# Side-chain preferences of a minibinder against a MarR family regulator

The surface that this binder covers is mostly helical and largely nonpolar. It combines a cluster of aromatic side chains with a stretch of small residues, among them alanines, a serine and a cysteine, and it is bordered by loops. It belongs to a DNA-binding MarR family transcriptional regulator from Amnibacterium, and the binder is a 90-residue miniprotein. Every effect reported here rests on how a structure prediction model rates the interface, so structures and outcomes alike are computed, not measured.

Target sequence: MSEVMGLDPADWAMWREMTTMRSSVDRALEQRLQRDAGISGADFDILHSLSVAEGNRLRAGALAESLGWEKSRISHQVRRMADRGLVERADCPTDLRGTWVVLTAAGADAFATASCGYVETLQGVLFSKLDEDDRASLRRVARTVVDGLLATDAQPSPTR

Starting binder sequence: SLLELVDSMDKEEREEFLFFIMPYPGKKSNDFVLEFLFGPEYKSEKNEKKVKKALKKFKKKKNIKKLVESMSLEEFFKLVARVKYKIAKS

A model of the two together, with the target as the first chain:
Amino acid sequence: MSEVMGLDPADWAMWREMTTMRSSVDRALEQRLQRDAGISGADFDILHSLSVAEGNRLRAGALAESLGWEKSRISHQVRRMADRGLVERADCPTDLRGTWVVLTAAGADAFATASCGYVETLQGVLFSKLDEDDRASLRRVARTVVDGLLATDAQPSPTR
Amino acid sequence: SLLELVDSMDKEEREEFLFFIMPYPGKKSNDFVLEFLFGPEYKSEKNEKKVKKALKKFKKKKNIKKLVESMSLEEFFKLVARVKYKIAKS
Repeated sequence: MSEVMGLDPADWAMWREMTTMRSSVDRALEQRLQRDAGISGADFDILHSLSVAEGNRLRAGALAESLGWEKSRISHQVRRMADRGLVERADCPTDLRGTWVVLTAAGADAFATASCGYVETLQGVLFSKLDEDDRASLRRVARTVVDGLLATDAQPSPTR
Repeated sequence: SLLELVDSMDKEEREEFLFFIMPYPGKKSNDFVLEFLFGPEYKSEKNEKKVKKALKKFKKKKNIKKLVESMSLEEFFKLVARVKYKIAKS
């Protein structure tokens, strides 16, 4: 039975500000991606992950894990992107389970076309507004919260 | 034309060309492109050695180096991403 009721009103206001900031940045990024390359943020995230990966390919499961998405969401998004020629799916006959998601020439071109505007937008709407102290604080907070959220860093007690 | 040159290369040559077009030392904005496409290890000592080796191998290609150094950030990003893609397809 933890301390159950209520956030400090200042903390609640901060939460609203954080969520408004993130959705506003995401909207600006989405608008730029659509304007420059006709792709969504979800498209871009997959294209970026594939572009970084060796061989420009990833297992669908690794892609889902990298983005923090459920496997069904990856499956649906990859299918839509394959229908548009941005990626290909390839089966791996020698492995347990896994579809390879492979970047195509069109996907690489879409990613390259979109990336400069994406970065310019992110710089202009967010990072140009922050000084060094702001950046250090945001980095520390993000790491603290993520590291603390879960069991990946903690030794789970084997209850046996 | 640069893409035609890259198309004529094999995988090893493309890898060496990629390290040739990485600035040494780079503009700060080019460092972002490289980190964005390769992750934070792009400036490792291992890769610095590869850059030095590539610079010697391609020393007669000074016109290409000058062209790359004059590129906008967008043009440089597109070149690096395309060469990286061609390496993956080889």

Two binder helices form the starting interface. On helix 3, F36 lies against target F44, H48 and F111, with L37 also meeting target F111 and F32 reaching target V119. On helix 6, E74 and F77 cover the target helix between F111 and C116. Further along, binder K84, Y85 and A88 meet the target around S51, G55 and N56 on one side and T104, A105 and A108 on the other.

## The rim near target C116 and F111

L73→M, on binder helix 6, is predicted to be harmless. The leucine has no stable contact with the target, whereas the longer, flexible methionine reaches target C116. This touch brings no evident advantage, and the starting sequence remains the best design so far.

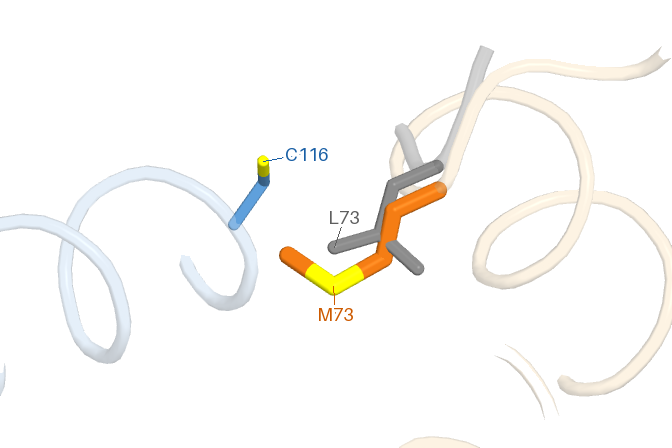
Binder L73→M beside target C116, with the old side chain in gray, the new one in orange and the target in blue. Here and below, any dashes link polar atoms that lie close in one sampled model; the text counts only contacts that most of the models share.

At the next binder position, E74→K leaves the modelled interaction about as strong as before. Both side chains rest against target C116, which suggests that the contact depends on their aliphatic stems and is indifferent to the sign of the charge. The glutamate is kept.

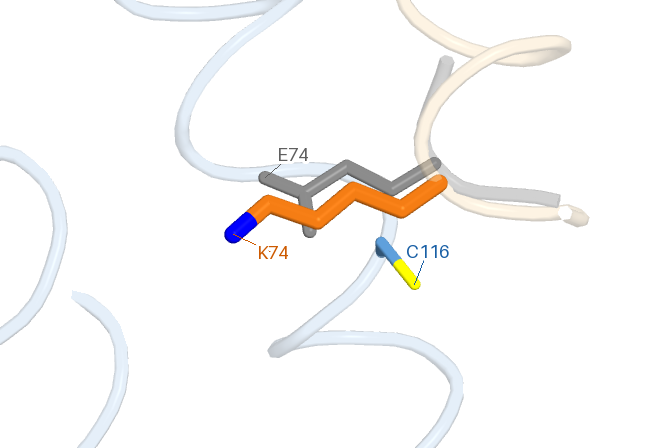
Binder E74→K next to target C116.

On helix 3, L37→N is also predicted to be harmless. The leucine's contact with target F111 is lost, and the asparagine only grazes target V52, while binder F36 picks up target S115. A hydrophobic side chain therefore seems dispensable at position 37, but the mutant is not carried forward.

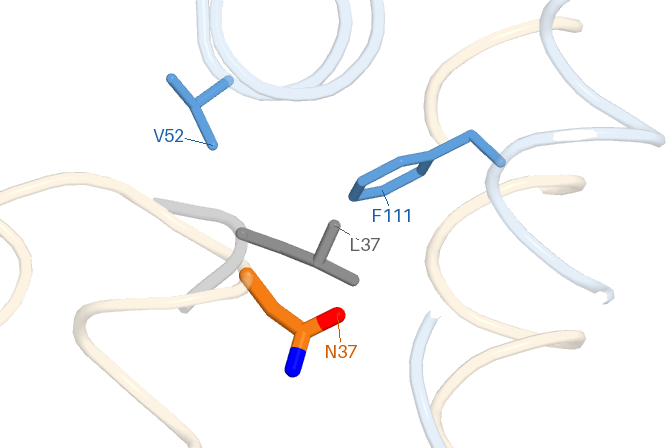
Binder L37→N with target V52 and F111.

## The aromatic cluster, helix 1 and the middle of helix 6

With F36→M on binder helix 3, the modelled interaction gets weaker. Methionine keeps both the backbone hydrogen bond and the packing contact with target H48, but it leaves target F44 and F111 for Y118 and V119. A flexible chain is probably a poor replacement for a flat ring among aromatic neighbours, and F36 stays.

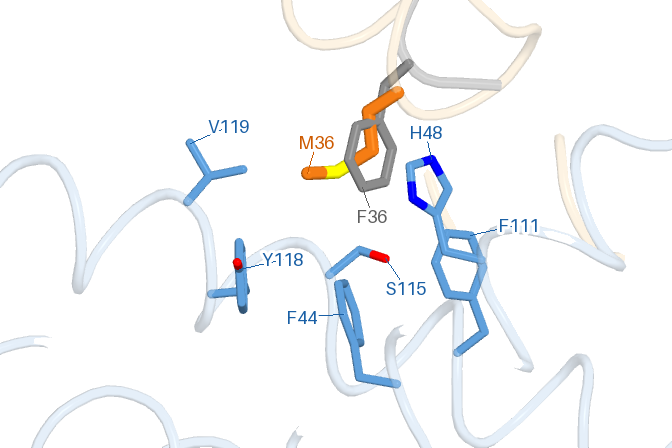
Binder F36→M among target F44, H48, F111, S115, Y118 and V119.

L3→F, on binder helix 1, makes no appreciable difference to the prediction. Neither residue holds a contact with the target, so the larger ring has nothing to act on directly. Binder L73 comes to touch target C116 in this mutant, which is set aside.

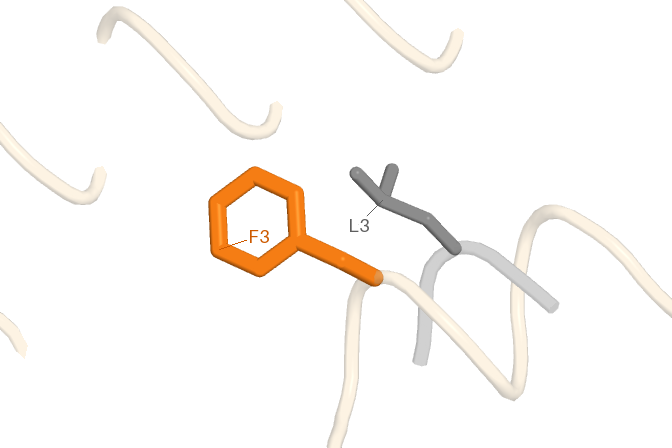
Binder L3→F, with no target residue near enough to be drawn.

A81→K, in the middle of helix 6, is predicted to be very harmful. The alanine only brushes target A112, and with lysine in its place the binder can no longer be positioned reliably on the target. There are thus no new contacts to interpret, but a long, charged chain plausibly lacks room against this close, mostly nonpolar face. The substitution is rejected.

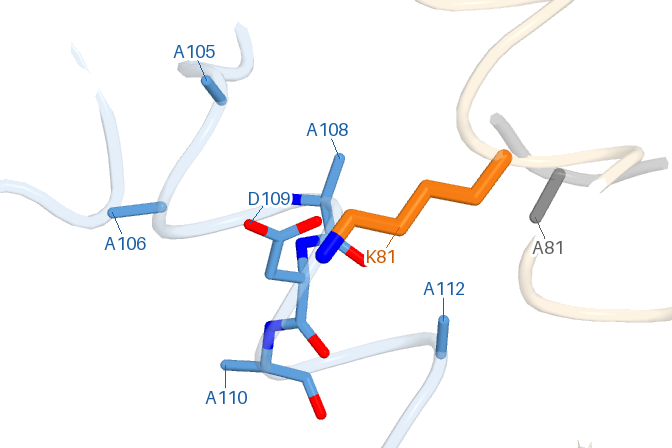
Binder A81→K laid onto the earlier design's pose, near target A105, A108, D109 and A112.

F36→S makes the modelled interaction much weaker. The phenylalanine spans target F44, H48 and F111, whereas the serine mutant has no dependable bound arrangement. Serine has the same backbone with which to bond to target H48, so the likelier cause is the exchange of a large ring for a small polar group. The starting sequence again stands.

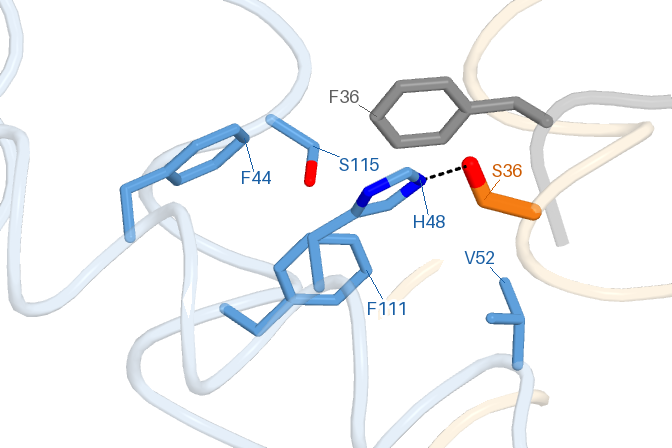
Binder F36→S with target F44, H48, V52, F111 and S115.

## The aromatic residues of helix 6

The binder substitution Y85→D is predicted to be harmless. Tyrosine lies across target T104, A105 and A108 and forms a hydrogen bond to the A105 backbone. Aspartate retains only the contact with target A108, while binder F36 gains target S115. Although the mutant is not adopted, it shows that a residue can look well connected and still be replaceable.

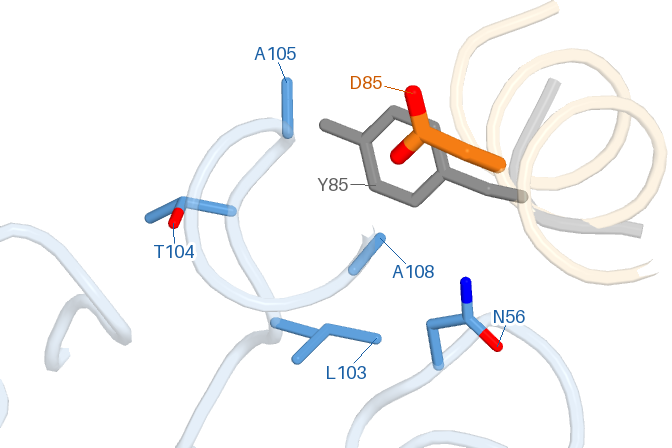
Binder Y85→D near target N56, L103, T104, A105 and A108.

After F77→V, the modelled interaction is essentially unchanged. The ring covers target F111, A112 and S115, whereas the smaller valine meets target C116. The contacts of helix 3 also rearrange: binder V33 takes over target V119 from binder F32, binder L37 reaches target S115, and binder F36 loses target F44 and F111. The new packing may compensate for what is lost, but it offers no net gain, and F77 is retained.

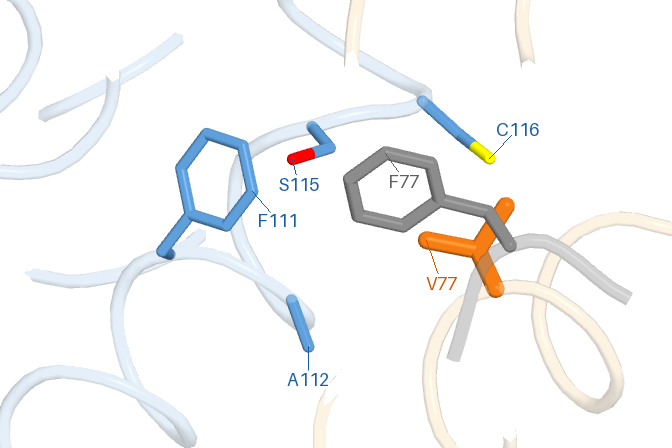
Binder F77→V against target F111, A112, S115 and C116.

## The polar edge at target S51 and N56

K84→G, toward the end of binder helix 6, is predicted to be harmful. Lysine forms a hydrogen bond to the backbone of target S51, while glycine, with no side chain, merely skims target N56. A new contact between binder L73 and target C116 does not make up the difference. The lost bond is a likely cause, perhaps compounded by glycine's tendency to loosen helices, and lysine stays.

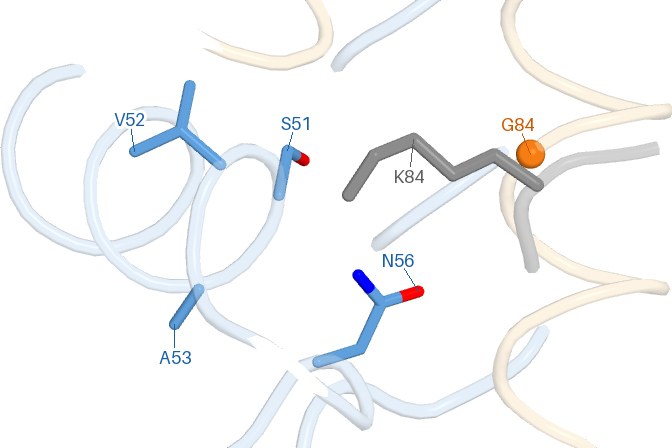
Binder K84→G beside target S51, V52, A53 and N56.

With K84→N, the modelled interaction holds steady. Asparagine is shorter than lysine and uncharged, yet it preserves the hydrogen bond to the backbone of target S51. This suggests that the bond matters more than the positive charge. The best design so far is unchanged.

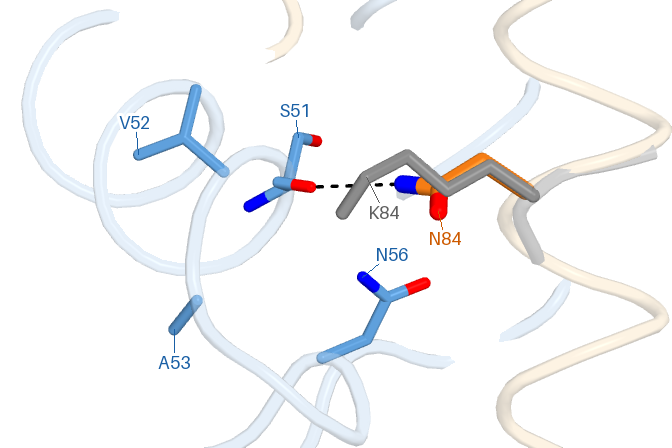
Binder K84→N with target S51, V52, A53 and N56.

K84→E weakens the modelled interaction. Glutamate makes only glancing contact with target S51 and N56, and binder L73 again meets target C116. Unlike an amine or an amide, a carboxylate cannot donate a hydrogen bond to a backbone carbonyl. A preference for a donor would account for the glycine, asparagine and glutamate mutants alike, and K84 is kept.

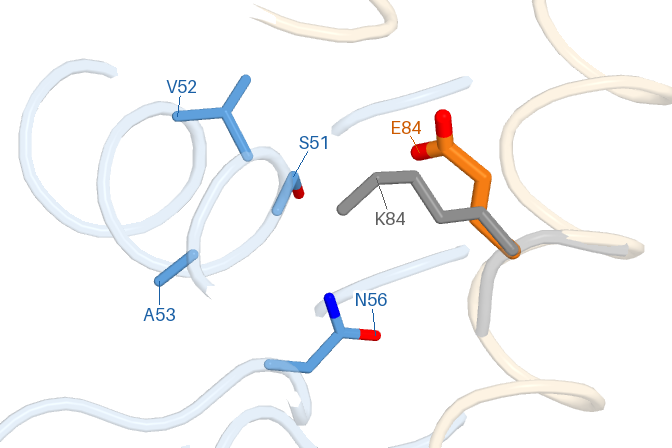
Binder K84→E facing target S51, V52, A53 and N56.

## The nonpolar centre around target F111

On helix 3, F36→L is predicted to be harmful. Leucine touches the same target residues as phenylalanine, F44, H48 and F111, and keeps the backbone hydrogen bond to H48. Elsewhere, binder Y85 loses its bond to target A105 and its contact with target A108. Touching the same partners need not mean fitting them equally well, and a branched aliphatic group probably fills this aromatic site less fully than a ring. The mutant is dropped.

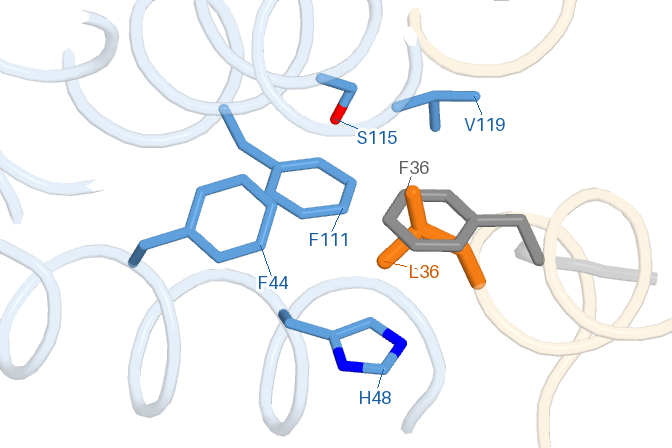
Binder F36→L among target F44, H48, F111, S115 and V119.

On helix 6, A81→V is predicted to be helpful. Where alanine scarcely reaches target A112, valine settles against target A108, F111 and A112. Its added methyl groups appear to fill a small nonpolar gap, a reading that also fits the poor result with lysine. This mutant becomes the best design so far, and V81 is carried forward.

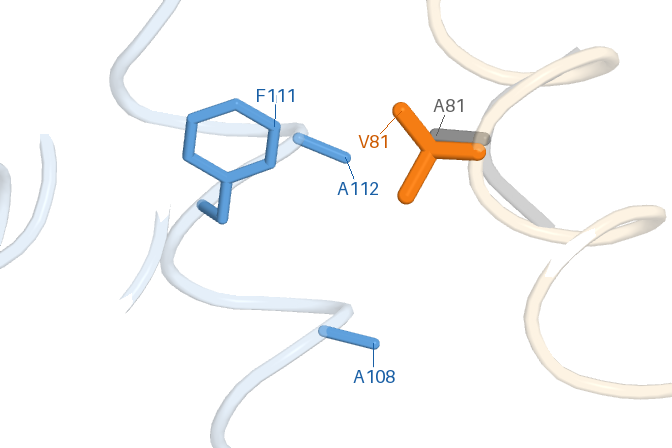
Binder A81→V against target A108, F111 and A112.

In this background, F36→T makes the modelled interaction much weaker. Phenylalanine here contacts target F44, H48, F111 and V119, but threonine touches only H48 and loses the backbone hydrogen bond to it. The small polar residues, serine and threonine, thus cost more than methionine or leucine, which suggests that position 36 needs nonpolar bulk and is best served by a ring. F36 is retained.

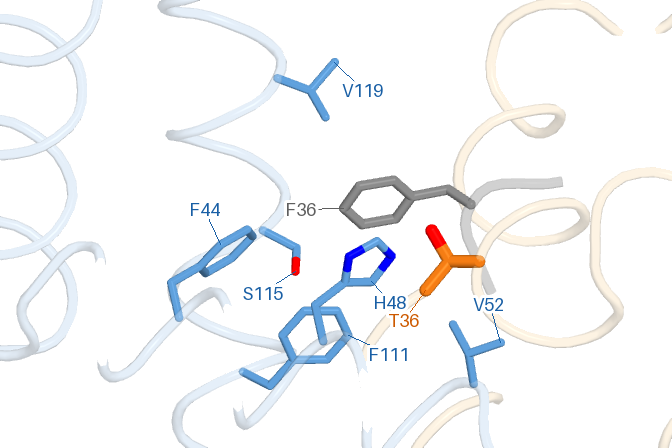
Binder F36→T with target F44, H48, V52, F111, S115 and V119.

F77→N, also made in the V81 design, is predicted to be harmful. The phenylalanine in that design rests on target S115 and C116, whereas asparagine finds no lasting contact, although binder F36 gains target S115. Given the earlier tolerance of valine, position 77 seems to need nonpolar character more than aromaticity, with the caveat that the two mutants have different backgrounds. The substitution is not kept.

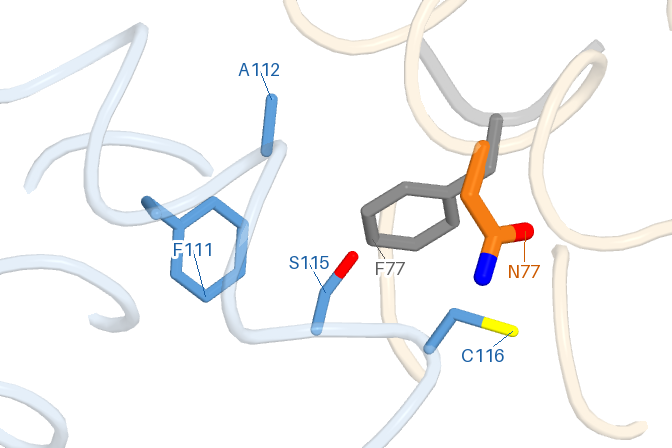
Binder F77→N near target F111, A112, S115 and C116.

## A binder loop and the edge at target D109

With K60→G, in a binder loop, the modelled interaction gets stronger. Neither residue makes a persistent contact with the target, and the one contact gained is between binder F36 and target S115. Glycine may let the loop adopt a more favourable shape, but the contacts do not explain the result. G60 joins V81 in the best design so far.

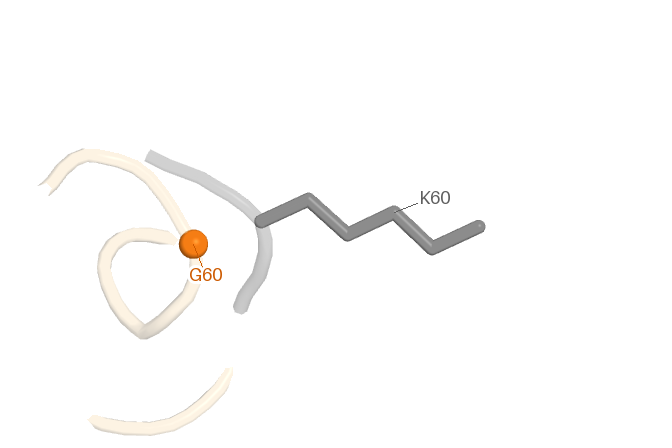
Binder K60→G, with no target residue close enough to be shown.

With R82→Y, on binder helix 6, the modelled interaction gets weaker. Arginine forms a salt bridge with target D109 and lies against target A112, while tyrosine keeps no steady hold on the target. Binder V81 gains target A108 and binder K89 bonds to the backbone of target L103, but binder Y85 loses its contact with that leucine. The loss of the charge pair probably outweighs the gains, and R82 stays.

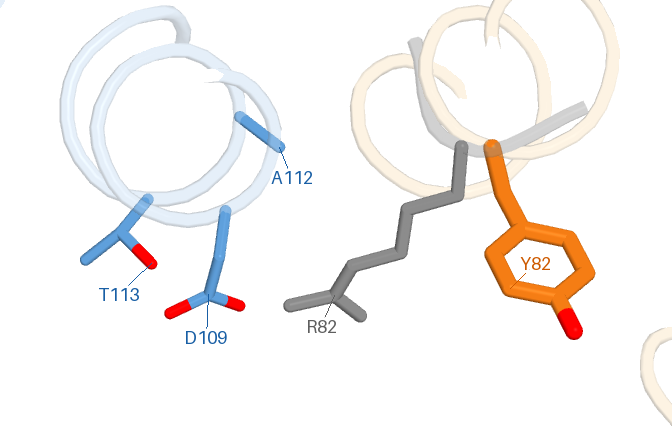
Binder R82→Y beside target D109, A112 and T113.

## The interface as a whole

The best design overall is A81→V/K60→G. Its modelled interaction is much stronger than that of the starting design, and its interface is predicted with confidence.

Final binder sequence: SLLELVDSMDKEEREEFLFFIMPYPGKKSNDFVLEFLFGPEYKSEKNEKKVKKALKKFKGKKNIKKLVESMSLEEFFKLVVRVKYKIAKS

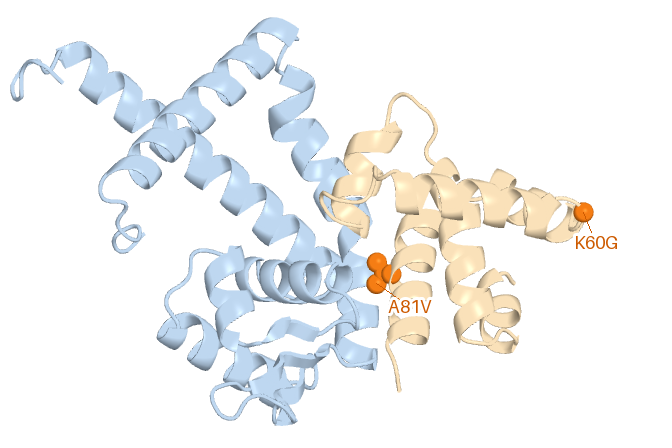
The whole final complex, with the target in pale blue, the binder in pale orange and the side chains that differ from the start as orange spheres.

Above all, the predictions favour phenylalanine at binder position 36, set among target F44, H48 and F111 with a backbone hydrogen bond to H48. Along helix 6, they favour a nonpolar residue at 77, a compact hydrophobic one such as valine at 81, arginine at 82 opposite target D109, and a hydrogen bond donor such as lysine or asparagine at 84 for the backbone of target S51. Glycine is preferred over lysine at loop position 60, for reasons that remain unclear. Binder positions 3, 37, 73, 74 and 85 each tolerate the one substitution tried there.

The changes that the predictions disfavour are aliphatic or, worse, small polar residues at binder position 36, a long charged chain at 81, a polar amide at 77, and replacements that give up the salt bridge at 82 or the hydrogen bond at 84.